The target is a nuclear transport factor 2 family protein from Alkalibacillus, and the sequence used here may be just one domain of it. Its site combines helices, strands and loops, with hydrophobic side chains lying beside exposed backbone and charged groups. The binder is a nanobody of 114 residues. All structures and outcomes here are forecasts from structure modelling, and real binding could differ.

Target sequence: MNIVCEESCGNAPRKALLRDFSIALTSGDVDAFQDLAVDDLEWQYVGGDKIVGLDQLRHTIQSKGEDNIQELRLENIITHGKTAAVDGVIHYENETYMFCDVYEFNRADKNGKVTKVKSYLIPVPS

Starting nanobody: QVQLVETGGGLVQPGGSLRLSCTASGFTVIGFTMTWYRQAPGKQRELVAVIAVVYNYKNYTDSVRGRFTISRDNTKNMVYLQMNSLKPEDTAVYYCNVGNSDSWGQGTQVTVSS

Here is the predicted structure of the unmutated complex.
Amino acid sequence: MNIVCEESCGNAPRKALLRDFSIALTSGDVDAFQDLAVDDLEWQYVGGDKIVGLDQLRHTIQSKGEDNIQELRLENIITHGKTAAVDGVIHYENETYMFCDVYEFNRADKNGKVTKVKSYLIPVPS
Amino acid sequence: QVQLVETGGGLVQPGGSLRLSCTASGFTVIGFTMTWYRQAPGKQRELVAVIAVVYNYKNYTDSVRGRFTISRDNTKNMVYLQMNSLKPEDTAVYYCNVGNSDSWGQGTQVTVSS
Repeated sequence: MNIVCEESCGNAPRKALLRDFSIALTSGDVDAFQDLAVDDLEWQYVGGDKIVGLDQLRHTIQSKGEDNIQELRLENIITHGKTAAVDGVIHYENETYMFCDVYEFNRADKNGKVTKVKSYLIPVPS
Repeated sequence: QVQLVETGGGLVQPGGSLRLSCTASGFTVIGFTMTWYRQAPGKQRELVAVIAVVYNYKNYTDSVRGRFTISRDNTKNMVYLQMNSLKPEDTAVYYCNVGNSDSWGQGTQVTVSS
């Protein structure tokens, strides 16, 4: 899997956290991401499912999927207070998705943990 | 109305392959975890494969791991189950499902027999 973060990505502590969280999730690195989010994390896919709790998320990503993510591209990371947004592109072997993930944190400083994620996910022509 | 229609079943010899299709209507599969189940006569419905909404992570029951592959085609709003190296114990009616829905289609029969 190739991970691309545009030049402005990771140039602040909160932006680096969001980059690292995205990398941990797509790499199946449970230990890395569990320190970045609260136990009762909520992850809502708009128009779809809601994942409740780190245990449910951990179980999901530990399956070591064969879904062949070829590239994760983080294009913009925008942060303000306890809120952030990350948009980008996910390239699978035969599919391409554009996304925007809106994050909420329990604190505004660098020690904050993710409490909620709302994901907008759109398939696009490859 | 949420509807799931399973197709692609049939009679196949041991070691053969089949590809099952699940056509969804009333919702889009991209935003949901999608699942294949199977039910042999006199048995409870059992999980076979999952494709998670989170990054399309996949999981399988141990008896099919390495032989079956779940996938989805978001442009056609379909979910697939590619079944290779089929065994007589894979004989069942196969169902797809969305989330933890209690709404089931008629399923598609897979029979593995010499």

Residues are numbered sequentially along each chain, with no antibody numbering scheme. Every mutation is in the nanobody, and each variant is made from the current lead and compared with it, beginning with the starting design.

Nanobody K58, in CDR2, hydrogen bonds through its backbone to target S63. What does K58H do? The variant underperforms badly in silico, and the model cannot place it reliably on the target. Histidine could make the same backbone bond, so the contacts do not explain the loss.

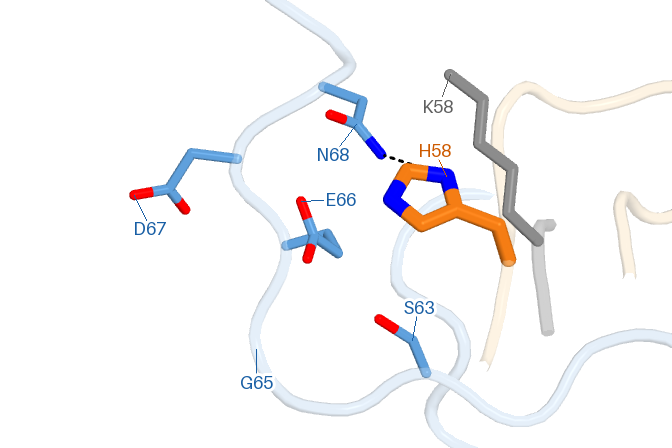
K58H near target S63, E66 and D67, with the old side chain in gray, the new one in orange and target residues in blue. Only one of the repeated predictions is pictured each time, with dashes for its possible hydrogen bonds; the discussion ignores those that don't recur across predictions.

Nanobody Y57, also in CDR2, rests against target I61 and hydrogen bonds to the backbone of target L25, T26 and G28. How does Y57T fare? It underperforms by a wide margin, with no dependable binding mode. Threonine keeps a hydroxyl but is probably too short to reach that backbone.

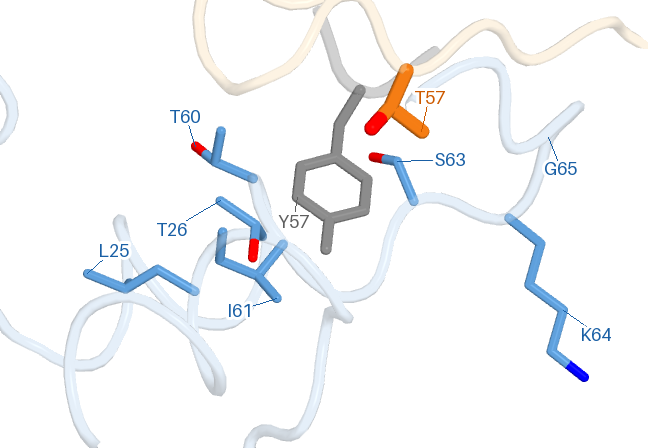
Y57T with target L25, T26, T60 and I61.

In CDR1, I30 lies against target Y97, L121 and P123. What follows from trimming it by one carbon with I30V? This variant outperforms the starting design in silico and becomes the current lead. Valine touches the same residues, so the contacts offer no clear reason for the gain.

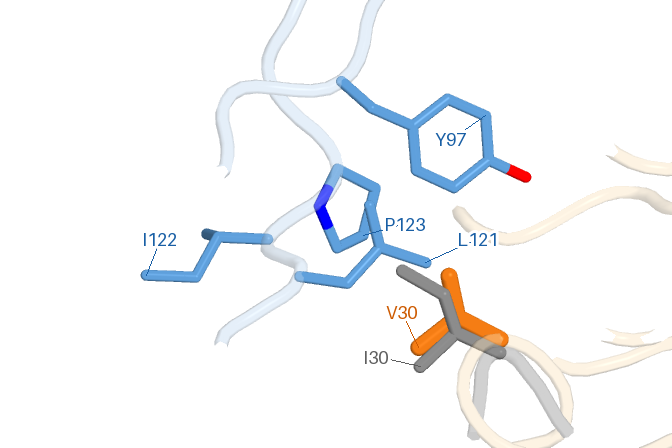
I30V beside target Y97, L121 and P123.

In this lead, nanobody Y57 bonds to the backbone of target L25 and touches target I61, K64 and D67. What happens with Y57E? It falls far behind, and its placement is uncertain. Glutamate cannot donate a hydrogen bond to a backbone carbonyl, and its charge may be repelled by target D67.

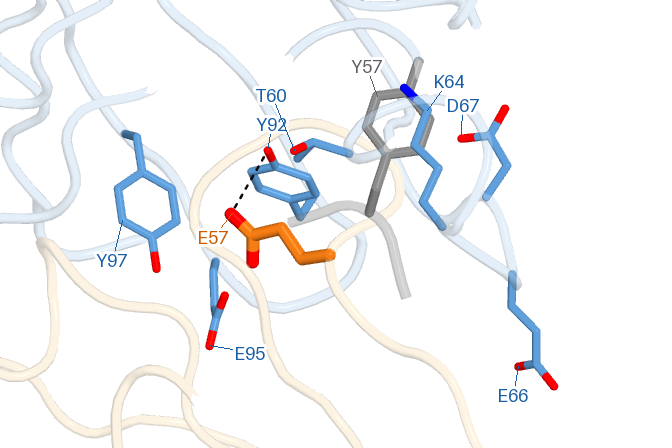
Y57E with target K64, E66 and D67.

G31 in CDR1 forms a backbone-to-backbone hydrogen bond with target D49. What is the effect of adding a side chain through G31L? The variant outperforms the current lead and replaces it. Leucine keeps the bond and settles against target G47 and L121. Covering this nonpolar surface apparently outweighs the loss of nanobody V30's contact with target P123 and of nanobody N74's hydrogen bonds to target E95 and Y97.

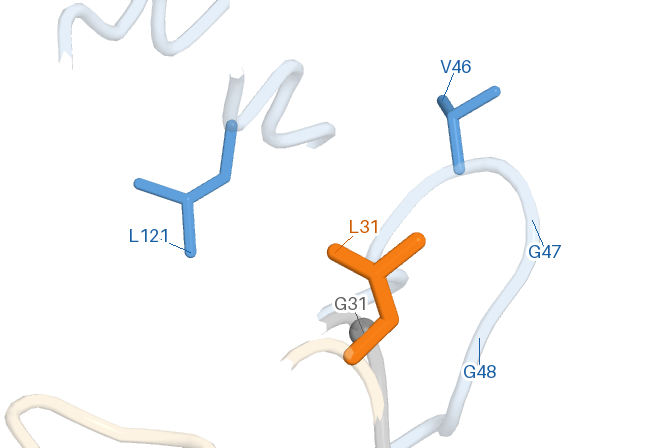
G31L among target V46, G47, G48 and L121.

How do V30I, F32Y, Y57R and G99Y work together? Beforehand, V30 touches target Y97, F32 lies along target G47 to D49, and G99 in CDR3 only grazes target D49. Y57 bonds to the backbone of target L25, T26 and G28 and touches target I61 and D67.

The combination outperforms in silico, and all four mutations are carried forward. R57 forms a salt bridge with target D67 and hydrogen bonds to the backbone of target T26, S27 and G65. Y99 reaches target Q56 and T60, I30 touches target Y97 and P123, and Y32 stays on target G48 and D49. The salt bridge and the new CDR3 contact are plausible contributors, but this variant cannot separate them.

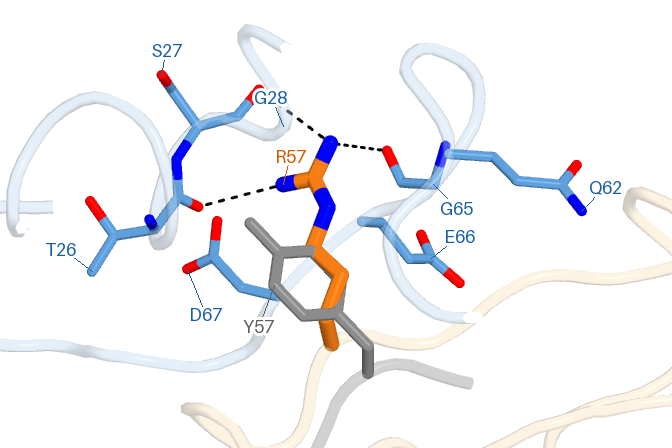
Y57R with target T26, S27, G65, E66 and D67.

Nanobody L31 now covers target G47, G48 and L121. How does the similarly sized but polar L31N compare? It underperforms the current lead. Asparagine keeps the backbone bond to target D49 and adds a bond to the backbone of target V46, but gives up leucine's packing. Nonpolar contact seems to be worth more here than an extra hydrogen bond.

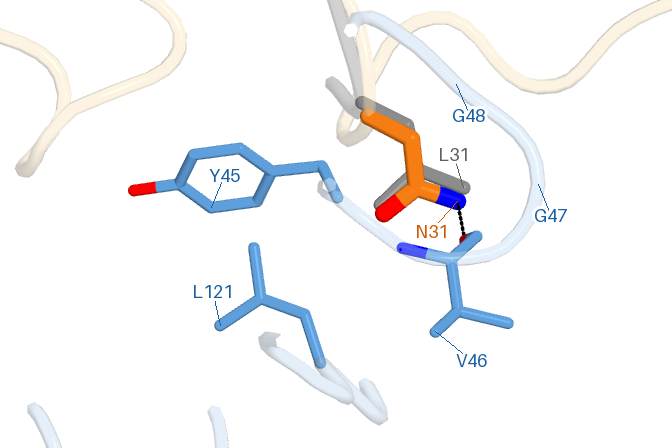
L31N near target V46, G47, G48 and L121.

Nanobody R57 pairs with target D67 and bonds to the backbone of target T26, S27 and G65. What if R57Y alone restores the tyrosine? The reversion underperforms in silico. Tyrosine recovers its bonds to the backbone of target L25, T26 and G28, but the salt bridge and the bond to target G65 disappear. This isolates arginine as the better residue in this lead, probably because it is both a long hydrogen bond donor and a positive partner for the aspartate.

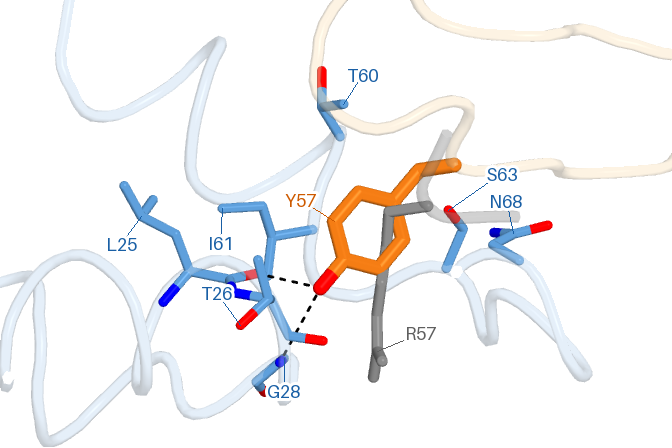
R57Y with target L25, T26, G28 and I61.

Y32 in CDR1 sits against target G48 and D49. What comes of Y32H? The result is about level, so the current lead stays. Histidine keeps these contacts and hydrogen bonds to target D49, while nanobody L31 loses touch with target G48. Either ring appears adequate on this surface.

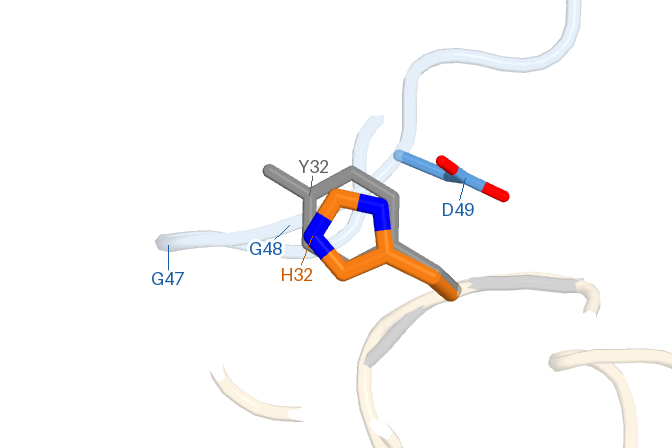
Y32H beside target G47, G48 and D49.

What happens when Y32N, A52N, V54N and Y55K are combined? Y32 touches target G48 and D49, and A52 in CDR2 just brushes target T60 and I61. V54 nestles among target L25, W43, Y45 and I61. Y55 lies against target L25, T26, I69, L72 and I90, with its backbone bonded to target Y92.

The variant underperforms severely, and no trustworthy complex emerges. Putting polar and charged groups into the hydrophobic surroundings of nanobody positions 54 and 55 is a likely cause, though no single mutation can be blamed.

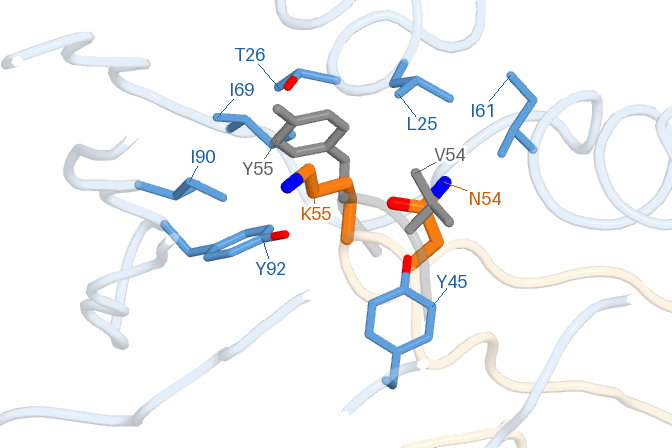
Y55K and V54N with target L25, Y45, I61, I69 and I90.

N100 in CDR3 makes only glancing contact with target Q56. Where does N100T leave the design? It performs much like the current lead and is not kept. Threonine merely skims target D49 and Q56, which suggests that this position is peripheral.

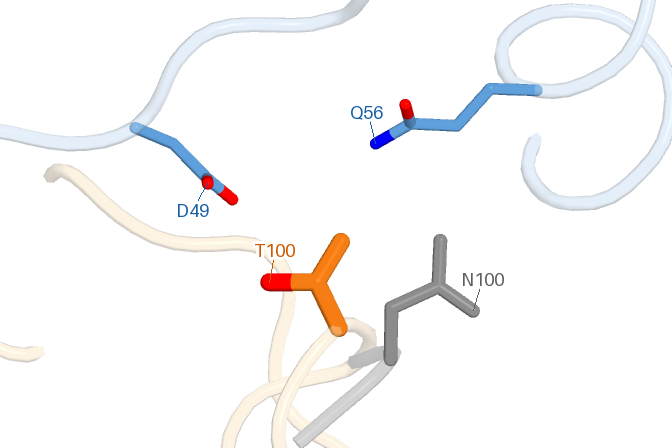
N100T near target D49 and Q56.

How does the set T33P, V54L, Y55L and K58H fare? T33 in CDR1 touches target T60, V54 and Y55 occupy the hydrophobic patch around target L25, and K58 now lies against target E66, bonded backbone to backbone.

In silico it underperforms heavily. L54 moves to target L57, T60 and I61, leaving target W43 and Y45, while L55 retains only target T26 and I69. P33 shifts to target D49, and H58 keeps the bond to target E66. The patch may need a particular shape as well as hydrophobicity, although the proline and histidine could also contribute.

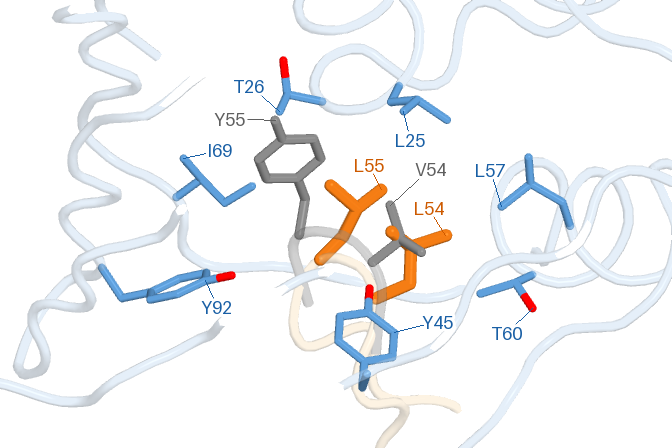
Y55L and V54L with target L25, T26, L57, T60 and I69.

Nanobody I30 touches target Y97 and P123. What does the larger I30F change? Performance is essentially unchanged, and isoleucine stays. Phenylalanine adds target L121, and nanobody L31 gains target Y45, without evident benefit. This spot seems to accept hydrophobic side chains of several sizes.

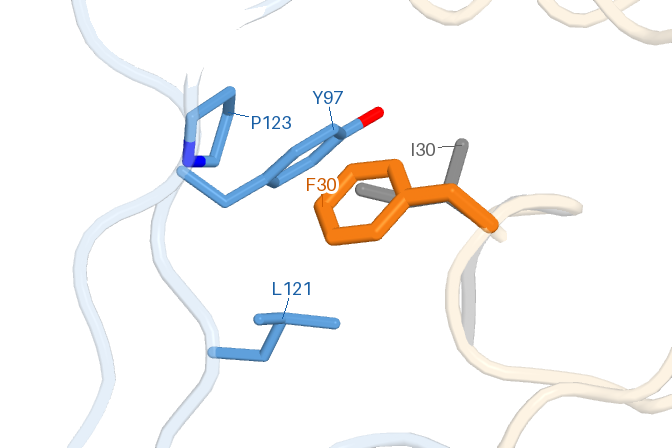
I30F beside target Y97, L121 and P123.

The ring of nanobody Y55 contacts target L25, T26, I69, L72 and I90. What is the result of removing it with Y55G? The variant underperforms the current lead. Glycine barely reaches the patch, the backbone bond to target Y92 is lost, and nanobody V54 leaves target W43. The ring probably both fills this space and helps hold CDR2 in position.

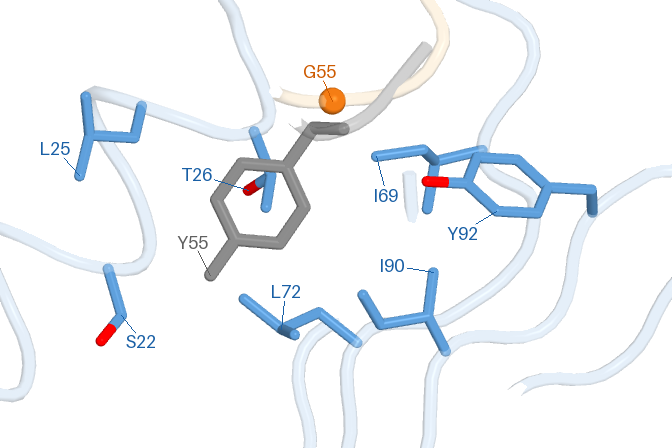
Y55G with target L25, T26, I69, L72, I90 and Y92.

Nanobody N100 lies at the fringe of target Q56. How does a negative charge, N100D, play out? The two designs come out roughly even, and the current lead remains. Aspartate makes no lasting contact with the target, again consistent with a peripheral position.

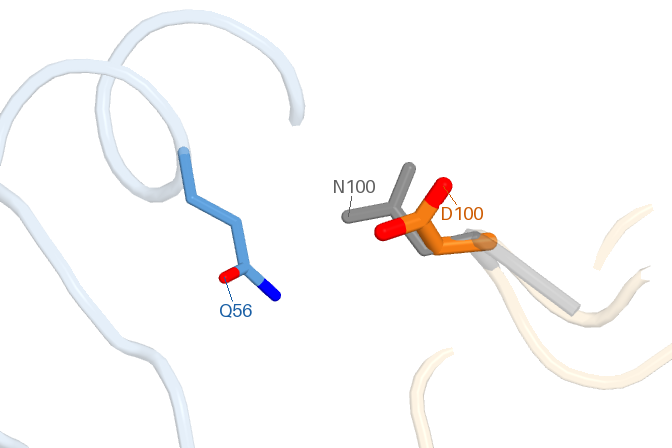
N100D near target Q56.

N56 in CDR2 leans on target Y92. What does N56Y bring? It neither outperforms nor underperforms appreciably, and it is set aside. Tyrosine extends to target Y97 and L121, but nanobody I30 loses target Y97 and nanobody N74 loses its backbone bond to target E95. The gains and losses may cancel.

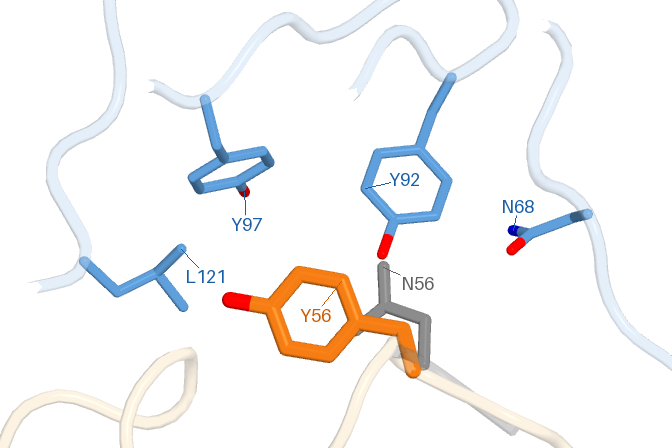
N56Y with target Y92, Y97 and L121.

What is the joint effect of L31E, V53N, N56R and K58R? L31 covers target G47, G48 and L121, while in CDR2, V53 touches target Y45, N56 target Y92 and K58 target E66.

This variant underperforms by a long way. R56 gains a salt bridge with target E95, and N53 hydrogen bonds to target W43 and D49. However, E31 keeps only its backbone bond, R58 moves to target N68, and nanobody I30 loses target Y97 and P123. The new polar bonds apparently fail to replace the lost packing, which echoes L31N, though the mutations are not separated.

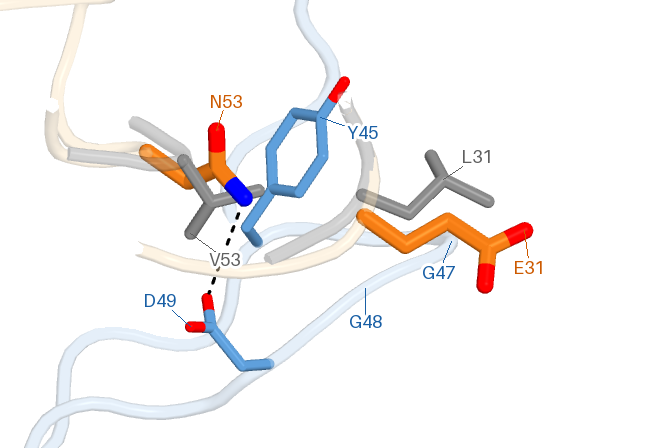
L31E and V53N with target Y45, G47, G48 and D49, the old binder laid onto the new pose.

How do Y32T, V54I, R57I and N100L perform as a group? Y32 lies on target G48 and D49, V54 sits among target L25, W43, Y45 and I61, R57 pairs with target D67, and N100 grazes target Q56.

The group underperforms sharply in silico. I57 touches target T26, I61 and G65 but makes none of arginine's polar bonds. I54 trades target L25 and I61 for I51, T32 keeps only target D49, and L100 meets target Q56 as nanobody Y99 leaves it. Given R57Y, losing arginine probably explains part of the drop.

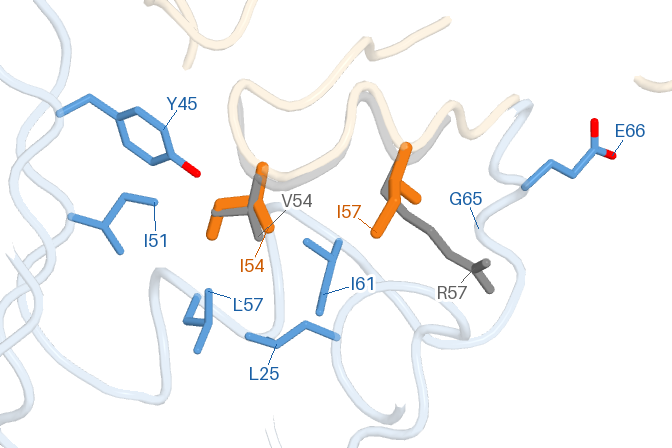
R57I and V54I with target L25, Y45, I51, I61 and G65.

What do L31P, Y32F, T33K and N56E do together? L31 bonds backbone to backbone with target D49, Y32 touches target G48 and D49, T33 target T60, and N56 target Y92.

The variant underperforms drastically, and the model finds no convincing way to dock it. Proline lacks a backbone NH and restricts loop shape, so it may break the pairing with target D49, but the other mutations could share responsibility.

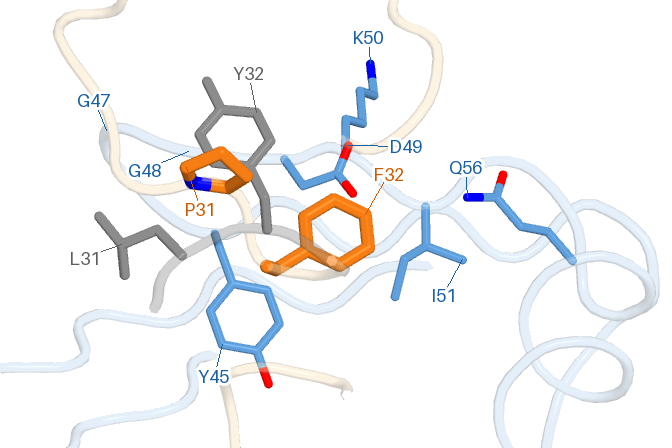
Y32F and L31P with target G47, G48 and D49, the variant laid onto the earlier design's pose.

The best design overall is the lead produced by V30I, F32Y, Y57R and G99Y. Because position 30 has returned to isoleucine, it differs from the start by G31L, F32Y, Y57R and G99Y. It far outperforms the starting nanobody in silico, and its interface is predicted with confidence.

Final nanobody: QVQLVETGGGLVQPGGSLRLSCTASGFTVILYTMTWYRQAPGKQRELVAVIAVVYNRKNYTDSVRGRFTISRDNTKNMVYLQMNSLKPEDTAVYYCNVYNSDSWGQGTQVTVSS

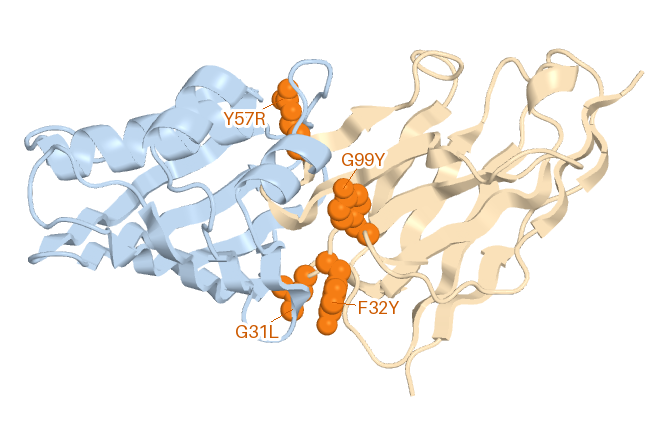
The whole final complex, with the target in pale blue, the binder in pale orange and the side chains that differ from the start as orange spheres.

For this target, the predictions favor an interface carried mainly by CDR2 and CDR1. Nanobody position 57 does best with arginine, which reaches both target D67 and the exposed backbone nearby. Position 55 favors tyrosine against target L25, I69 and I90. Valine at 54 fits beside target W43 and Y45, although its replacements are tested only in combination. Position 31 favors leucine over target G47 and L121, with its backbone paired to target D49.

There is more freedom at nanobody position 30, which takes several hydrophobic residues, at 32, which takes tyrosine or histidine, at 56, which takes asparagine or tyrosine, and at the peripheral position 100. Tyrosine at 99 adds contact with target Q56 and T60, but its own contribution is untested. The predictions argue against short or acidic residues at 57, a polar residue at 31, removal of the ring at 55 and, at least in the starting design, histidine at 58. More broadly, they disfavor giving up well-fitted nonpolar packing for extra hydrogen bonds.